An arginine on one of the target's helices is the landmark of this site, set among small and aliphatic residues, acidic and amide side chains, and a neighboring loop. The target is a DUF2267 domain-containing protein from Nostocales, and the binder is a nanobody. Every structure here is modelled, and every effect on binding is a computational judgment of the predicted interface, not a measurement.

Target: MEYEQFLDAASQLPFIPDRETADAAVKAVLGILASKLDEEQAHQLTDNLPEPLNYQRLHSHQARKLPISADEYIAVICEQFKLDDIQASELIQETLRVTKEAVKDKIQELTSRLPADWSALIEAA

Starting nanobody: EVQLVESGGGVVQPGGSLRLSCVASRITYPPFLMAWYRQTPGNQRDWLATINLLGGTNYADSVKGRFTVSRDNAKNTVYLQMNSLRPEDTALYYCRDEILDYWGQGTLVTVSS

Co-folded model of the target and the binder:
Amino acid sequence: MEYEQFLDAASQLPFIPDRETADAAVKAVLGILASKLDEEQAHQLTDNLPEPLNYQRLHSHQARKLPISADEYIAVICEQFKLDDIQASELIQETLRVTKEAVKDKIQELTSRLPADWSALIEAA
Amino acid sequence: EVQLVESGGGVVQPGGSLRLSCVASRITYPPFLMAWYRQTPGNQRDWLATINLLGGTNYADSVKGRFTVSRDNAKNTVYLQMNSLRPEDTALYYCRDEILDYWGQGTLVTVSS
Repeated sequence: MEYEQFLDAASQLPFIPDRETADAAVKAVLGILASKLDEEQAHQLTDNLPEPLNYQRLHSHQARKLPISADEYIAVICEQFKLDDIQASELIQETLRVTKEAVKDKIQELTSRLPADWSALIEAA
Repeated sequence: EVQLVESGGGVVQPGGSLRLSCVASRITYPPFLMAWYRQTPGNQRDWLATINLLGGTNYADSVKGRFTVSRDNAKNTVYLQMNSLRPEDTALYYCRDEILDYWGQGTLVTVSS
């Protein structure tokens, strides 16, 4: 799995205007997801992801696991990229779709320890 | 696009203090995860401290107890309070948005007797 596949997926969305924005969007979606994870979960996520989506970028140096809801996740993406709820959800879904392809069998283990709202968000992708 | 601007650097005597600021502009939401780094000539940038959106912090051992990172989310600003400064703290100091991978231009701190 190459990082270009993540960029391609985000870039297909009509509200993502260029590759620079796609790059920022992919990093934001996965970086915020990683903020929900403990150390073991973050390794499960990142061990199968391409550079630059490594453990150090997404999880290292975090002070602690952040207690945000799936609705708050969507809201942060809305504000960060000036998107409405539907657009933010589409961006998250497309990025998670490619992520699930990369981590395949490990996705079920990752989601089993998440709150129901987060598990539903990831499964729906 | 996000723009990060550091300020507050300068010349200070050993044992002195400085407060650095990093203002994030062209955004309406406070940066999710911010960090401070420093760089001396010929070396890689060294991580110093990180602060998350909820105010949780983490520090490198080399600065624990002397440096404090804080944030004002209403101003989209992150601060680095540096106390008990030593000559080896002389460096170019950068803030970074850890999630979006944006860097500021840096602000120079010189600690000299």

Numbering runs sequentially along each chain, not by an antibody scheme, and all swaps are in the binder.

Round 1 makes Y29F in CDR1 and L54M in CDR2, where Tyr29 rests against the target's Glu79 and Leu54 against its Pro67. The predicted effect on binding is a reduction from the starting design. The variant has no reliable placement on the target, so contacts cannot tell us which swap is responsible. Neither is kept.

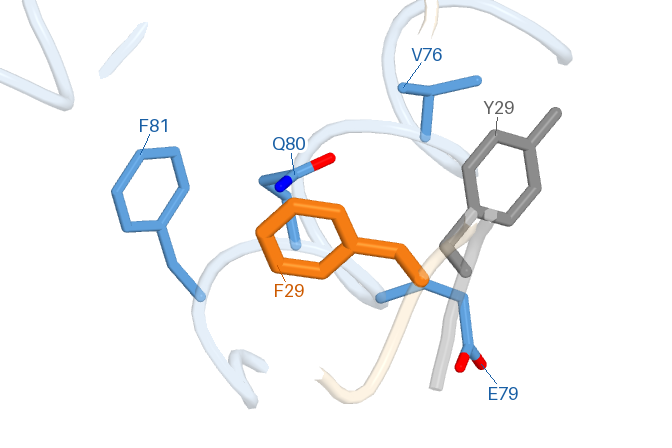
Y29F overlaid on the starting pose near target Val76, Glu79, Gln80 and Phe81, with the old side chain gray, the new one orange and the target blue. Here and below, any dashes link polar atoms that lie close in one sampled model; the text follows the consensus of the predictions, so the two can differ.

Round 2 tries D101Y in CDR3. Asp101 lies against that landmark, the target's Arg57, in a salt bridge. The swap is predicted to leave a much poorer binder, with no dependable pose. A bulky, neutral tyrosine cannot supply the opposite charge, which probably explains the loss. Asp101 stays.

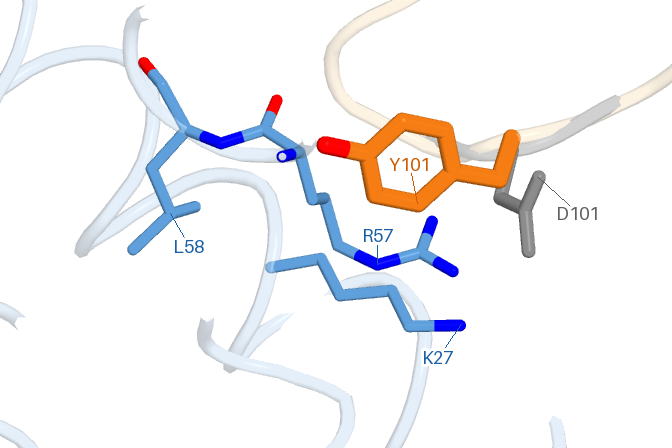
D101Y overlaid on the starting pose near target Lys27, Arg57 and Leu58.

Round 3 combines P30I in CDR1 with N58D in CDR2. Pro30 has no consistent contact, while Asn58 touches the target's Ala63. The pair is likely an improvement and is carried forward. Ile30 hydrogen-bonds through its backbone to target Gln80, Asp58 makes no lasting contact, and binder Tyr29 now meets target Ala24. Proline lacks a backbone NH, so replacing it plausibly helps the loop pair with Gln80, though neither swap is tested alone.

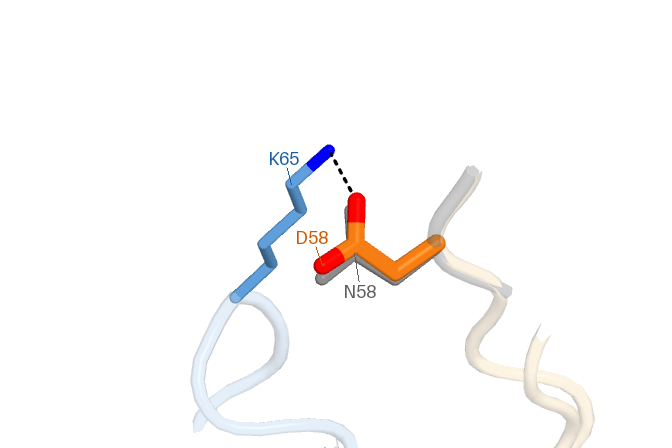
N58D beside target Lys65.

Round 4 is G55D, at a CDR2 glycine with no regular target contact. Applied to the best design so far, it is predicted to be binding-neutral. The aspartate finds no partner either, so its charge seems to have nothing to act on. It is not kept.

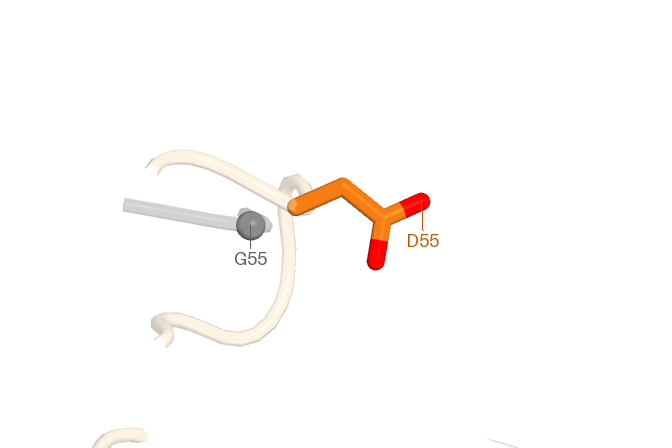
G55D, with no target residue close enough to show.

Round 5 puts T28P and I30P into CDR1. Thr28 only grazes the target's Gln80, while Ile30 makes the backbone bonds to it. The computed verdict is unfavorable, and both are dropped. The binder shifts, Pro28 leans on target Glu79, and Pro30 merely brushes Gln80. This fits the backbone explanation from round 3, although Pro28 may share the blame.

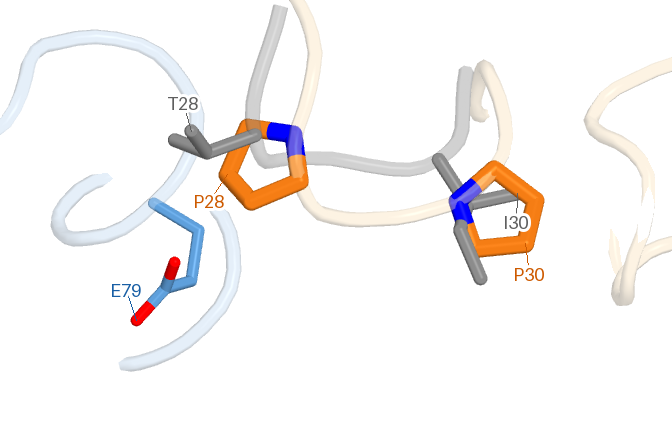
T28P and I30P near target Glu79.

Round 6 pairs Y29Q with L53I in CDR2. Tyr29 sits against the target's Ala24 and Phe81, and Leu53 against its Gln80. The predicted effect is neutral, so neither is adopted. Gln29 just skims target Glu79 and Gln80, Ile53 moves to target Val76, and Ile30 loses its backbone-to-backbone bond. New packing by binder Asn52 and Leu54 on the target's Leu66 and Pro67 may compensate.

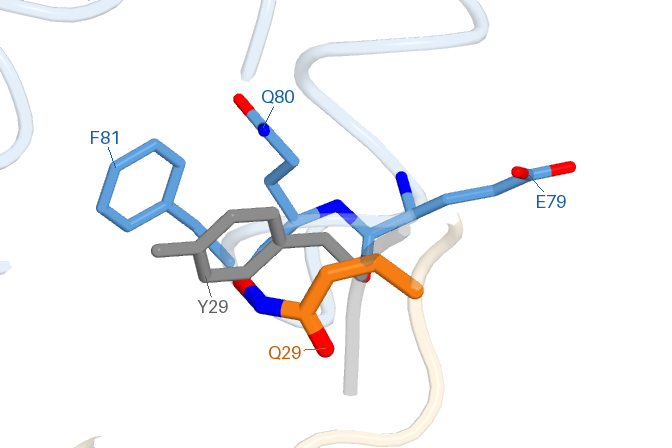
Y29Q near target Glu79, Gln80 and Phe81.

Round 7 takes Y29F alone, with Tyr29 again on the target's Ala24 and Phe81. Binding is predicted to be essentially unchanged, and Tyr29 stays. Phenylalanine keeps the same partners, so the hydroxyl looks dispensable. That casts some suspicion on L54M in round 1, but the surrounding design differed then.

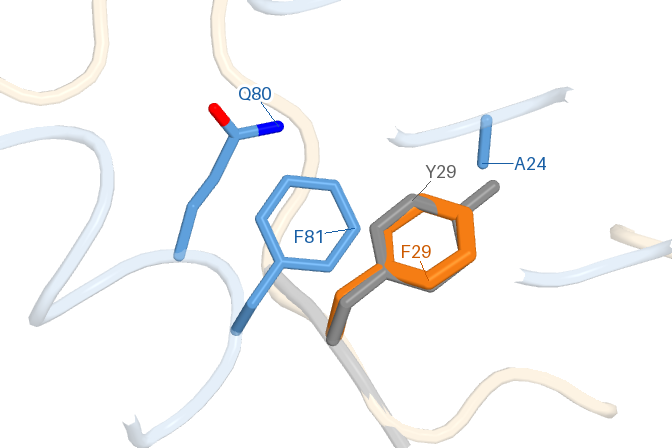
Y29F among target Ala24, Gln80 and Phe81.

Round 8 makes L54F and, in CDR3, L100I. Leu54 now touches the target's Val76, while Leu100 lies on its Ala24 and Lys27 and makes a backbone bond to its Arg57. The pair is likely a wash and is set aside. Despite a shifted pose, Phe54 still meets Val76, and Ile100 keeps Lys27 and the Arg57 bond. Exchanging these hydrophobic shapes seems to matter little.

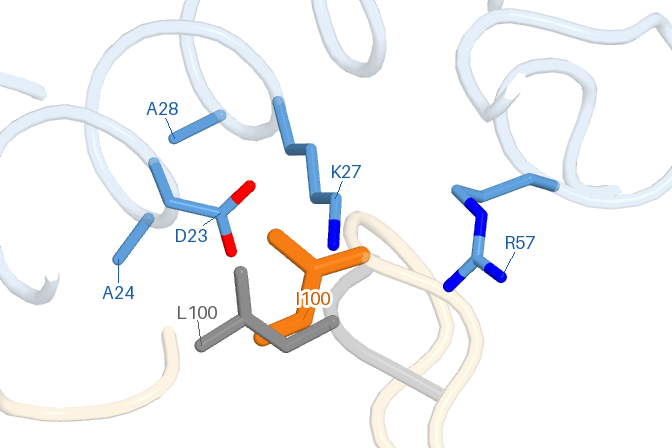
L100I near target Ala24, Lys27 and Arg57.

Round 9 brings N52H and L53Q to CDR2. Asn52 has no stable contact at this point, and Leu53 rests on the target's Gln80. In the prediction, the pair disfavors binding and is discarded. His52 hardly reaches target Leu66, Gln53 turns to target Glu79, and binder Ile30 loses a hydrogen bond to Gln80. Losing a nonpolar side chain at 53 may unsettle this edge, but the histidine could also be the cause.

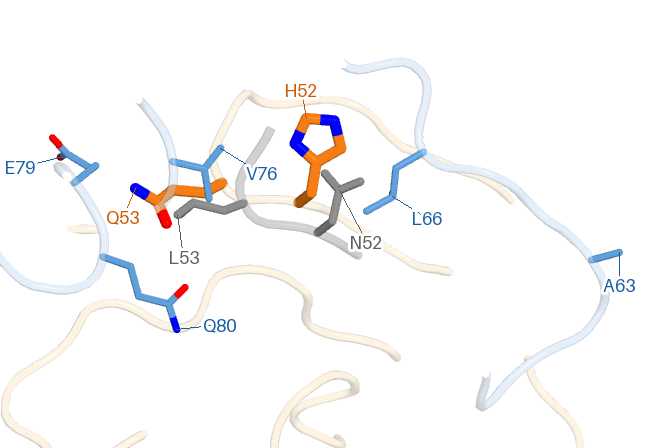
L53Q and N52H near target Leu66, Val76, Glu79 and Gln80.

Round 10 tests L53V, shortening the leucine that lies on the target's Gln80. The computed verdict is neutral, and Leu53 remains. The binder repositions, with Val53 against target Val76, Glu79 and Gln80, while framework Trp47 leaves target His61. Position 53 appears to accept several aliphatic shapes.

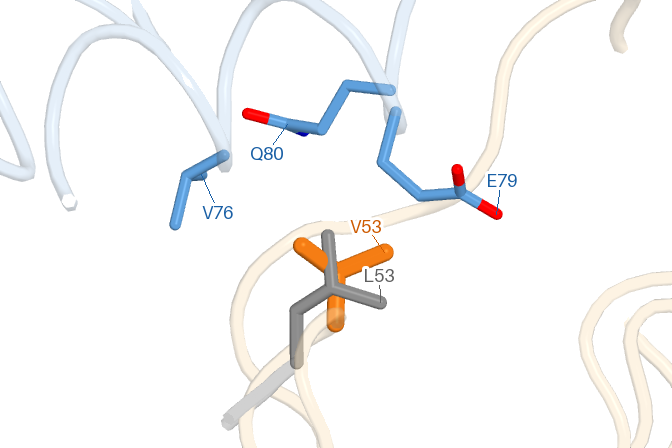
L53V beside target Val76, Glu79 and Gln80.

Round 11 combines L54T with I99R in CDR3, where Leu54 contacts the target's Val76 and Ile99 its Lys27. The modelled effect on binding is neutral, and neither is retained. Thr54 makes only glancing contact. Arg99 lies along target Lys27 and Gly31 and takes over the backbone bond to Arg57 from binder Leu100. There is evidently room for a longer side chain, but the added charge finds no salt bridge.

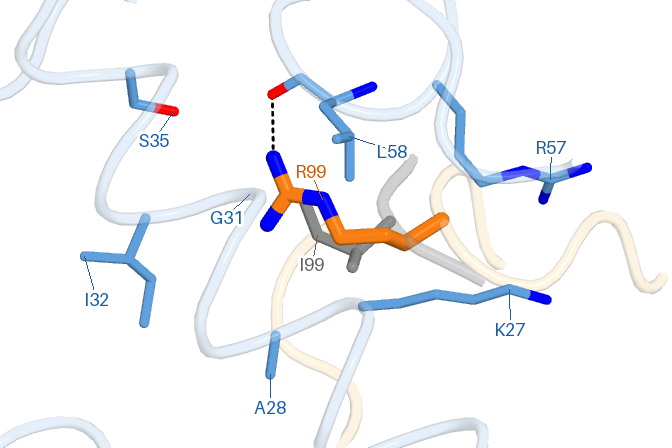
I99R near target Lys27, Gly31 and Arg57.

Round 12 makes G56I in CDR2 along with L100G. Gly56 has no persistent contact, whereas Leu100 touches the target's Ala24 and Lys27 and bonds to its Arg57. The pair is predicted to give a better binder and is carried forward. Ile56 settles on target Pro67, Gly100 is nearly out of contact, and binder Ile99 gains target Gly31. New hydrophobic contact, a more flexible CDR3, or both could be responsible.

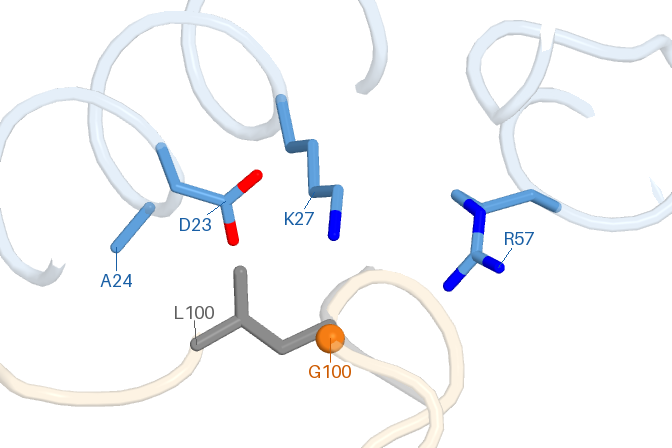
L100G near target Ala24, Lys27 and Arg57.

Round 13 tries I99F. Ile99 now lies on the target's Lys27 and Gly31, with a backbone bond to its Arg57. The swap is likely a large improvement and joins the best design so far. Phe99 keeps those contacts and adds target Ala28 and Leu58. Small alanine and glycine residues leave a hollow on a helix face, and the ring probably fills it better than isoleucine does.

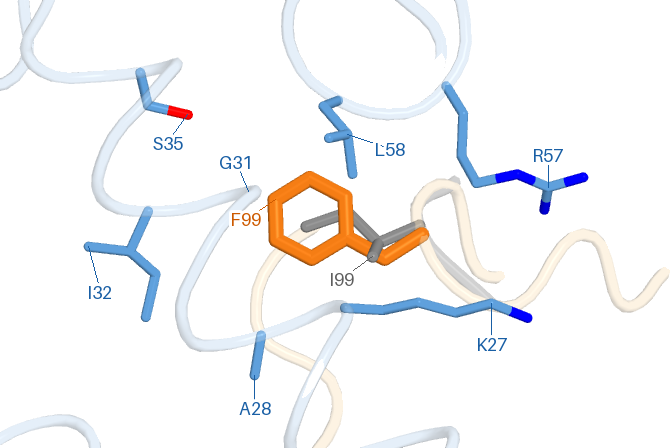
I99F among target Lys27, Ala28, Gly31, Arg57 and Leu58.

Round 14 places P31D and F32K in CDR1. Binder Pro31 only brushes the target's Gln80, while Phe32 nestles against its Ile32, Leu66 and Val76. The pair is predicted to disfavor binding strongly and is rejected. No trustworthy pose emerges. Putting lysine into that greasy patch is the likeliest problem, though Asp31 may also disturb the loop.

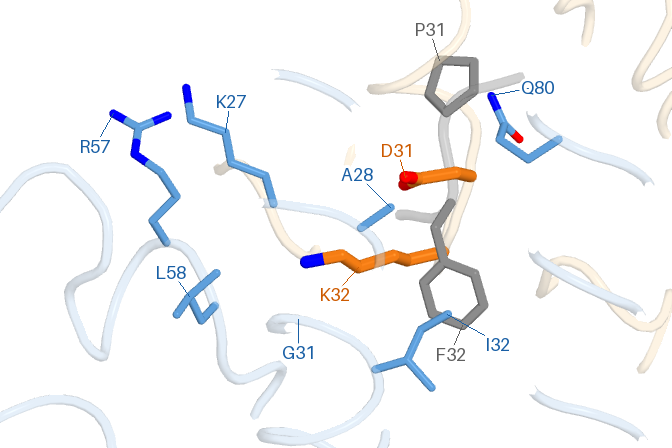
F32K and P31D overlaid on the earlier pose near target Gly31, Ile32, Leu58 and Gln80.

Round 15 couples I30M with T57Y in CDR2. Ile30 touches the target's Glu79 and bonds to its Gln80, while binder Thr57 makes a backbone bond to target Arg64. The computed verdict is strongly unfavorable, so both are dropped. The pose moves, Met30 loses the backbone-to-backbone bond, and Tyr57 pairs with target Ala63 instead. Binder Phe32 also comes off Leu66 and Val76, which may be the main cost, whichever swap drives it.

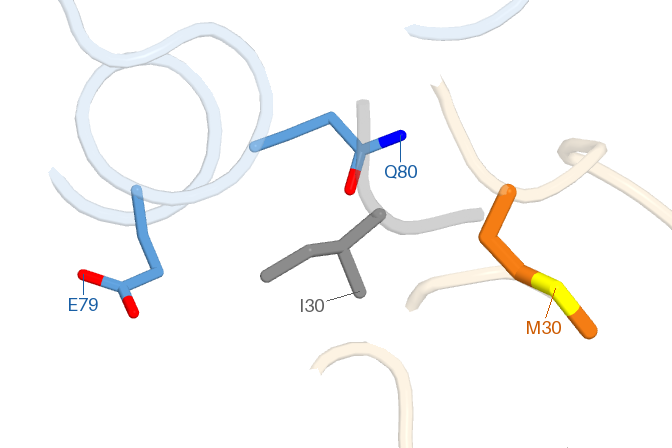
I30M beside target Glu79 and Gln80.

Round 16 makes T57E and, in CDR3, E98W. Binder Thr57 bonds to the target's Arg64, and Glu98 lightly touches its Arg57 and His61. The predicted effect is neutral, and neither is kept. Glu57 loses the Arg64 bond, while Trp98 lies on target Ser60 and His61 and hydrogen-bonds to the backbone of target Gln56 and Arg57. The gains and losses may simply cancel.

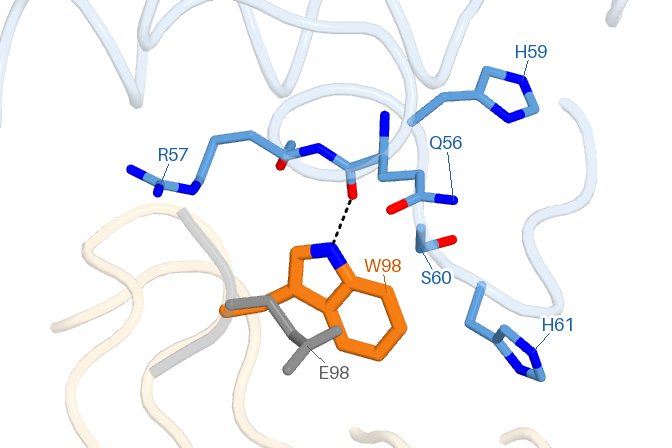
E98W near target Gln56, Arg57, Ser60 and His61.

The best design overall comes from round 13 and carries P30I, G56I, N58D, I99F and L100G. Its modelled interface is confident, and it is predicted to bind far better than the start.

Final nanobody: EVQLVESGGGVVQPGGSLRLSCVASRITYIPFLMAWYRQTPGNQRDWLATINLLGITDYADSVKGRFTVSRDNAKNTVYLQMNSLRPEDTALYYCRDEFGDYWGQGTLVTVSS

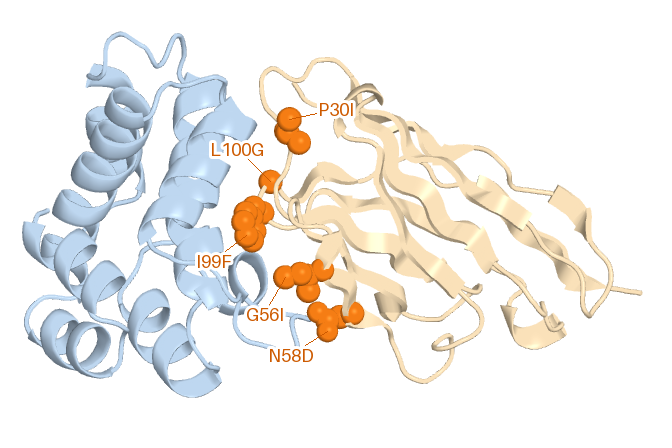
The whole final complex, with the target pale blue, the binder pale orange and the changed side chains as orange spheres.

For this target, the predictions favor an aromatic ring at binder position 99, filling the hollow by target Ala28, Gly31 and Leu58, and an aspartate at 101 to pair with target Arg57. These have the clearest single-swap evidence. Paired swaps also point to phenylalanine at 32 against the target's Ile32, Leu66 and Val76, isoleucine at 30 with its backbone free to bond to target Gln80, and isoleucine at 56 on target Pro67 together with glycine at 100.

Binder positions 29, 53, 54 and 55 look more forgiving, with aliphatic residues the safer choice at 53. The predictions argue against losing the charge at 101, introducing charges at 31 and 32, returning proline to 30, or making swaps that pull Phe32 off its hydrophobic patch.